Scientist: The target is 8-oxo-dGTP diphosphatase from Ligilactobacillus: MLKVAASVIVKDGKILAARRKAERIGGGYWEFPGGKVEANETPKQACQREVLEELGDEAEILERLKVKRHYQTPYGSLEIDFFWTRLKTFNLKHVAASEYRWLTKEELWDVDWLEASKPAVSLIAQTNLEKYDE

The starting nanobody, numbered sequentially along its chain, is: EVQLLESGGGEVQPGGSLRLSCAASGFTFSDFIMSWYRQAPGKQREWVSHIRKDGITNYAESVKGRFTISRDNAKNTLYLQMSSLRAEDTAVYYCARAEAYGGIEYIVWGQGTLVTVKP

Computed backbone of the complex, before any changes:
Amino acid sequence: MLKVAASVIVKDGKILAARRKAERIGGGYWEFPGGKVEANETPKQACQREVLEELGDEAEILERLKVKRHYQTPYGSLEIDFFWTRLKTFNLKHVAASEYRWLTKEELWDVDWLEASKPAVSLIAQTNLEKYDE
Amino acid sequence: EVQLLESGGGEVQPGGSLRLSCAASGFTFSDFIMSWYRQAPGKQREWVSHIRKDGITNYAESVKGRFTISRDNAKNTLYLQMSSLRAEDTAVYYCARAEAYGGIEYIVWGQGTLVTVKP
């Protein structure tokens, strides 16, 4: 079973979305920063590591989004956890993505999300972001 | 068993055209993003183009405006129409079923078909 953790980063009522570089698998689609949970780490620890690696920032990883976690794929079982996340500096590096956008709730569907991200996007649209903003 | 079989490669003069095909089997073709990659001698394999399930396409800058990716879901076939070919387009071209689930990349490669653009 593969495990993935991703960060839903909140600032000023907006959510950070990252566009995969066109040459990457899934290129041009949008996702939340994150990656594979490695051996000897928790999903929250993976989020923290991935935010540092991809964005160059430290992160406070908050509670998990209450969305579907378990997927059966043509490649086997996949578990995906999304976590509400605060960044420390918001001074982002552009290492892994071709583009970043801060999306308001009205703008959430202005980008084409990777399929596995869509349940999280739907939940975000129904959530009062003030709880996670600061 | 997933299979991807490329055809249509060959020799062509500069400025010429070729159409590559990829016959897919062993999966529901219409459910996947399909891609073309290429590998020139001594170089790393590089992405050329992809086409989404909804038909939206993207291209590498080096081929934009000269190559057209398309798919026929009824025939389980992926195409690459190549025009205005240049010497730097010489490579083995690979059909790929490539997708990302939660940021994890999964790829299945075809066997490749050689395109040679004569000097």

Colleague: All the structures and effects on binding we discuss are computed predictions, not laboratory measurements.

Scientist: The first candidate carries G103→Y in the binder's CDR3. How does it do?

Colleague: It scores about level with the starting design, which remains the template. Glycine only grazes the target's R20, E31 and L114. Tyrosine rests against target V4, A6, E31 and F32 and hydrogen-bonds to the backbone of that F32. However, binder A100 loses contact with target L114, which may offset the gain.

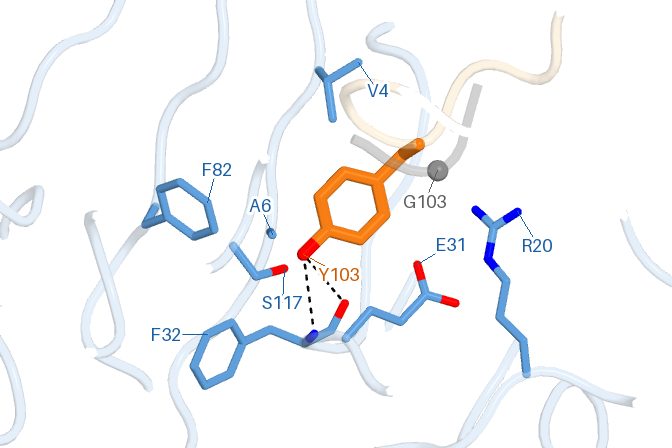
G103→Y is shown with the old residue in gray, the new one in orange, and target residues including V4, A6, E31 and F32 in blue. Each close-up shows one of several predicted models, with close polar atoms joined by dashes; the text follows the consensus of the predictions, so the two can differ.

Scientist: What about E105→R, in the same loop?

Colleague: That is predicted to weaken binding. The glutamate forms salt bridges with target R20 and R24 and lies against I25. The variant cannot be placed reliably, but a positive charge facing two arginines would probably turn attraction into repulsion.

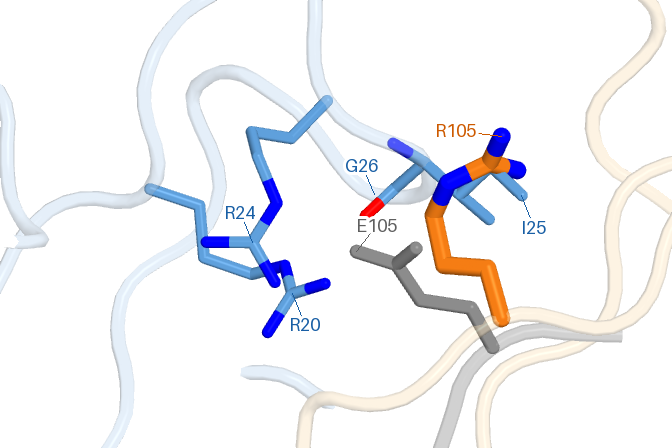
E105→R is overlaid on the template's pose beside target R20, R24 and I25.

Scientist: Back at position 103, what does G103→K do?

Colleague: The modelled interface improves, and this candidate becomes the template. Where glycine made little contact, lysine lies along target V4, E31, G34 and G35, hydrogen-bonds to the backbone of target F32, and forms a salt bridge with E31. Tyrosine reaches the same backbone without a net gain, so the charge pairing is a likely source of the advantage.

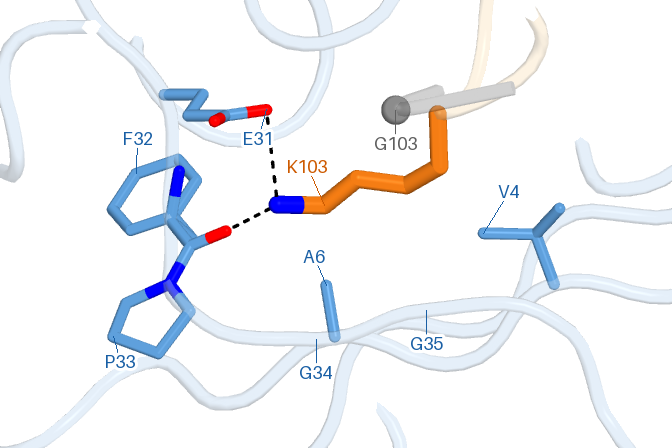
G103→K appears with target V4, E31, F32, G34 and G35.

Scientist: And Y106→F, further along CDR3?

Colleague: It scores below the template. The tyrosine leans on target Y75, and phenylalanine keeps that contact while also touching target L2. Elsewhere, binder Y101 loses contact with target A116. The missing hydroxyl may affect how the loop sits, though the local contacts don't explain the drop.

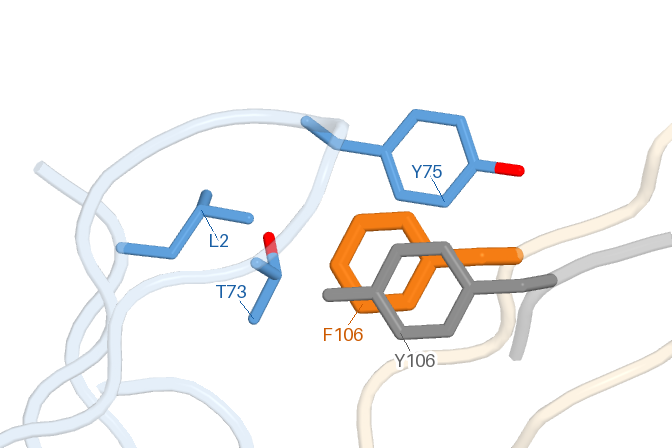
Y106→F is drawn beside target L2, T73 and Y75.

Scientist: How does Y106→H compare with the template?

Colleague: The modelled interface deteriorates sharply. There is no trustworthy placement for this variant, so I can only infer that the smaller, more polar ring is a poor replacement for tyrosine against target Y75.

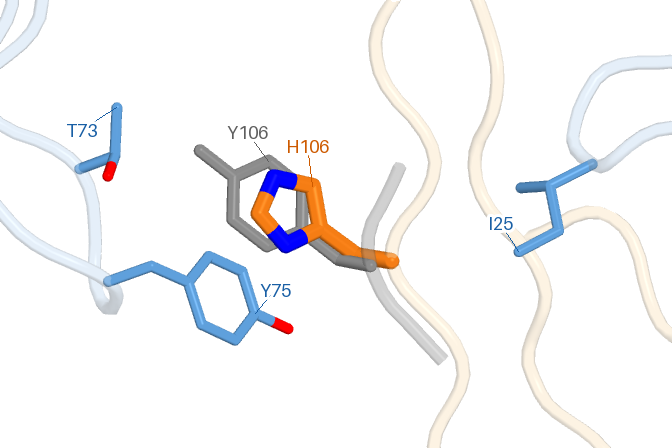
Y106→H is superimposed on the template's pose near target I25, T73 and Y75.

Scientist: Moving to CDR2, what happens with R52→D?

Colleague: This substitution is predicted to diminish binding greatly. The arginine sits against target Y29 and forms a salt bridge with D112, although it is also near the target's positive R19. Aspartate's contacts are uncertain, but it presumably gives up the reach to Y29 and sets a negative charge near D112.

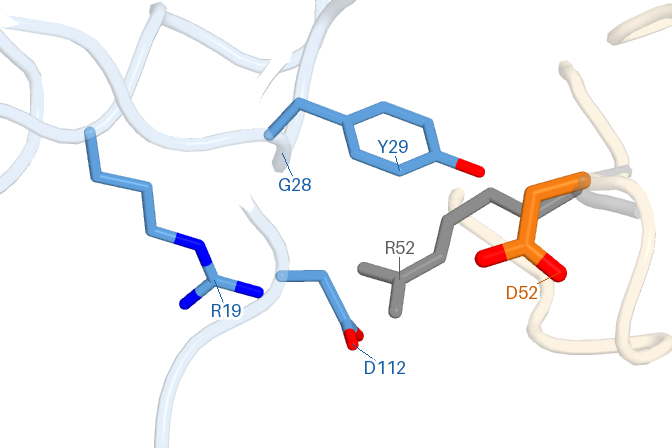
R52→D is laid onto the template's pose with target R19, Y29 and D112.

Scientist: And its neighbour, K53→L?

Colleague: It scores far below the template. The lysine only brushes target Y29 and E115, and the leucine variant has no dependable pose, so the contacts don't account for so large a loss. Attraction to E115 or an effect on loop shape could be involved.

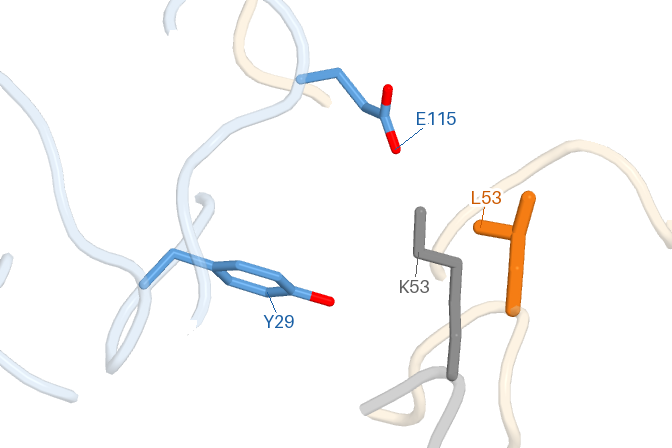
K53→L is shown near target Y29 and E115.

Scientist: What does Y106→L give in CDR3?

Colleague: It is predicted to weaken binding. The aromatic ring that met target Y75 is gone, and where leucine settles is unclear. With phenylalanine and histidine also falling short, this site seems to prefer tyrosine's particular combination of size, ring and hydroxyl.

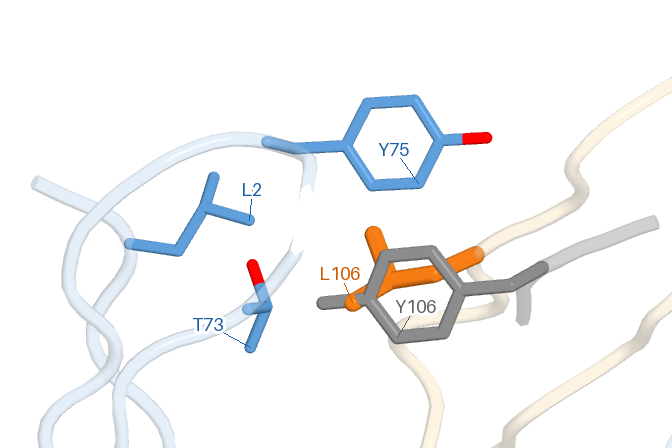
Y106→L appears alongside target L2, T73 and Y75.

Scientist: How about R97→H, at the start of CDR3?

Colleague: The modelled interface deteriorates badly. In the template, the arginine hydrogen-bonds to target Y75. Histidine may be too short to make that bond, though the variant's structure is too uncertain to confirm it.

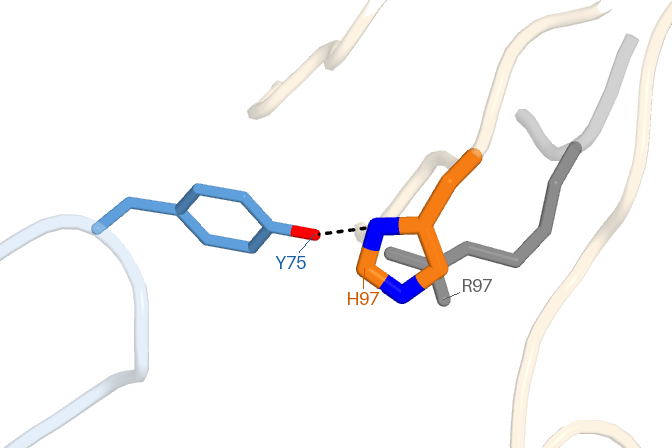
R97→H is drawn with target Y75.

Scientist: What comes of A100→V, also in CDR3?

Colleague: It is predicted to strengthen binding, so V100 joins K103 in the template. Alanine and valine both touch target I25 and L114. The partners are unchanged, but valine's extra methyl groups probably fill the space between these hydrophobic side chains more snugly.

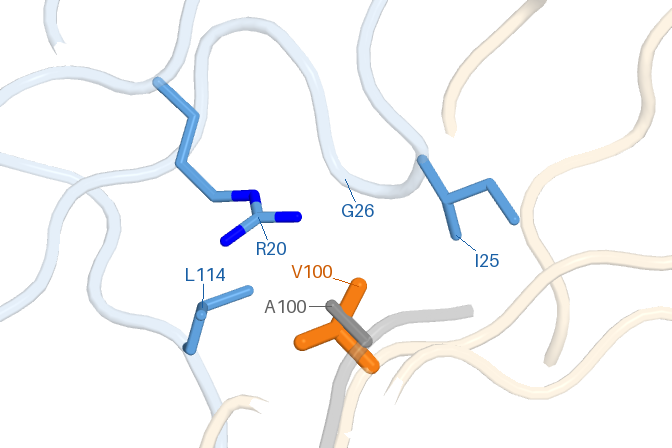
A100→V is shown among target R20, I25, G26 and L114.

Scientist: And E105→L?

Colleague: That candidate scores far below the template. It yields no reliable pose, but leucine cannot form the glutamate's salt bridges with target R20 and R24, however well it might suit I25. Both a positive and a neutral replacement lose ground, which suggests that the negative charge itself matters.

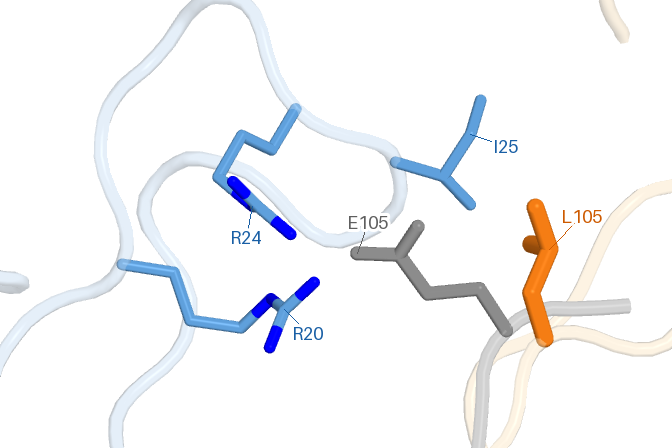
E105→L appears beside target R20, R24 and I25.

Scientist: What is the effect of E99→Y in that loop?

Colleague: It is predicted to diminish binding. Both side chains rest on target Y75. Meanwhile, binder Y101 gains a contact with target E115, and binder K103 loses one with target G35. The bulkier ring may shift the loop, but the contacts offer no clear cause.

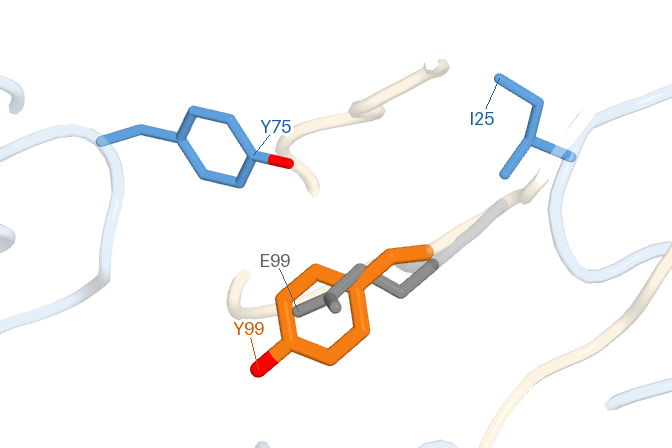
E99→Y is drawn near target I25 and Y75.

Scientist: How does N58→Y fare in CDR2?

Colleague: It is predicted to boost binding, and it is carried into the template. Asparagine touches only target A22. Tyrosine keeps that contact, extends to target G28 and hydrogen-bonds to R19. A long ring with a polar tip seems well suited to covering those small residues while reaching the arginine.

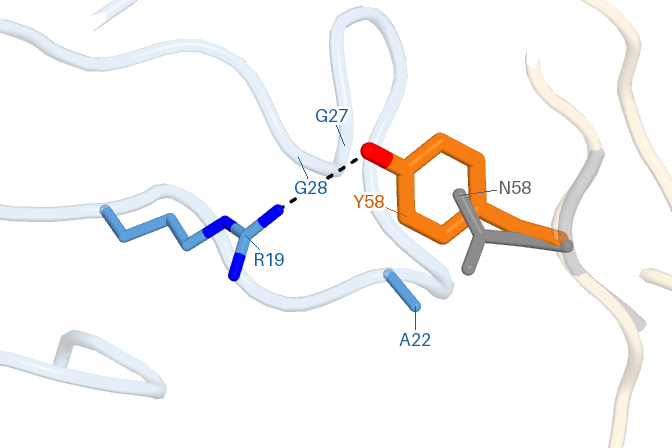
N58→Y is shown with target R19, A22, G27 and G28.

Scientist: Returning to CDR3, what about V100→E?

Colleague: The modelled interface deteriorates, so valine stays. In this template it contacts target R20, I25 and L114, whereas glutamate keeps only L114. Binder I33 also loses target Y29, and binder H50 trades its hydrogen bond to the backbone of target G27 for bonds to the backbones of E23 and R24. A charge in this largely hydrophobic spot probably makes the binder sit differently.

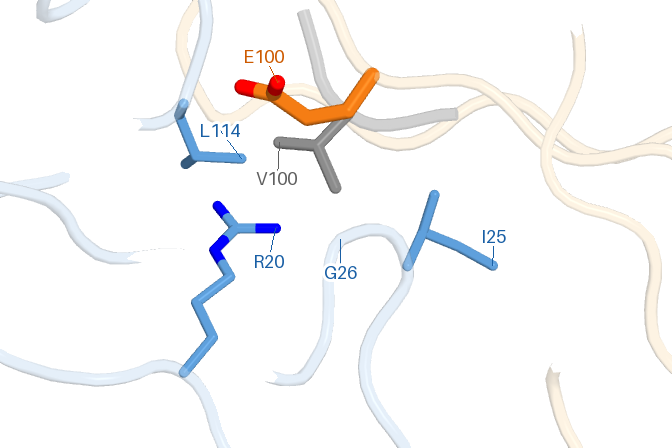
V100→E appears among target R20, I25, G26 and L114.

Scientist: And Y101→I, next to it?

Colleague: It scores above the template and replaces it. Tyrosine contacts target T73, Y75 and L78, while isoleucine keeps just T73 and Y75. The contacts alone don't explain the gain, although a compact, branched side chain may fit there more easily.

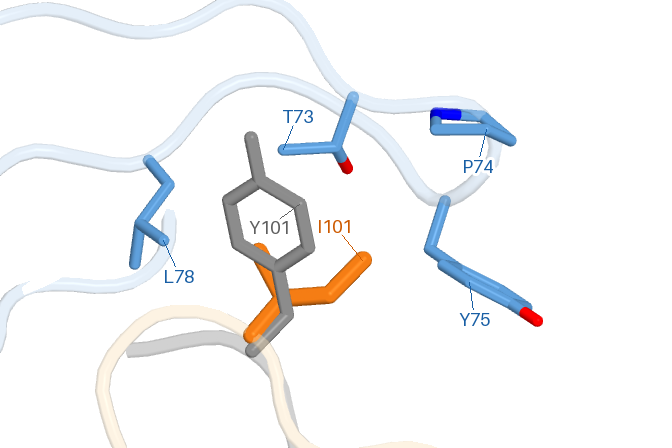
Y101→I is drawn beside target T73, P74, Y75 and L78.

Scientist: Which candidate is best overall?

Colleague: The one combining N58→Y, A100→V, Y101→I and G103→K. It scores far above the starting design, and its interface is predicted with confidence. Its sequence is: EVQLLESGGGEVQPGGSLRLSCAASGFTFSDFIMSWYRQAPGKQREWVSHIRKDGITYYAESVKGRFTISRDNAKNTLYLQMSSLRAEDTAVYYCARAEVIGKIEYIVWGQGTLVTVKP

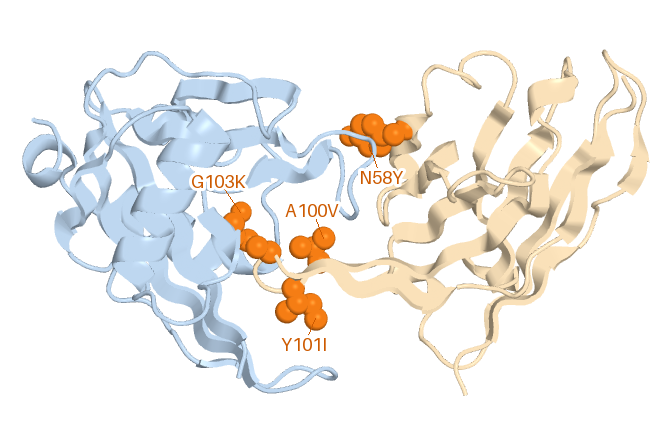
The whole final complex has the target in pale blue and the binder in pale orange, with side chains that differ from the start as orange spheres.

Scientist: So what does this target want from a binder?

Colleague: The predictions favor matched charges: binder K103 against target E31, binder E105 against target R20 and R24, and binder R52 against target D112. They also favor compact hydrophobic side chains in CDR3, with valine at 100 on target I25 and L114, and isoleucine at 101 on target T73 and Y75. Around Y75, the preferred binder residues are R97, E99 and Y106, while in CDR2 a tyrosine at 58 reaches target R19. Binder W47, H50, A98, I104 and I107 add contacts, though no substitution tests them.

The predictions argue against reversing the charge at binder position 52, removing or reversing it at 105, or introducing glutamate at 100. They also disfavor histidine at 97, tyrosine at 99, and even a close substitute for Y106. Leucine at 53 is best avoided too, however little the lysine there appears to touch the target.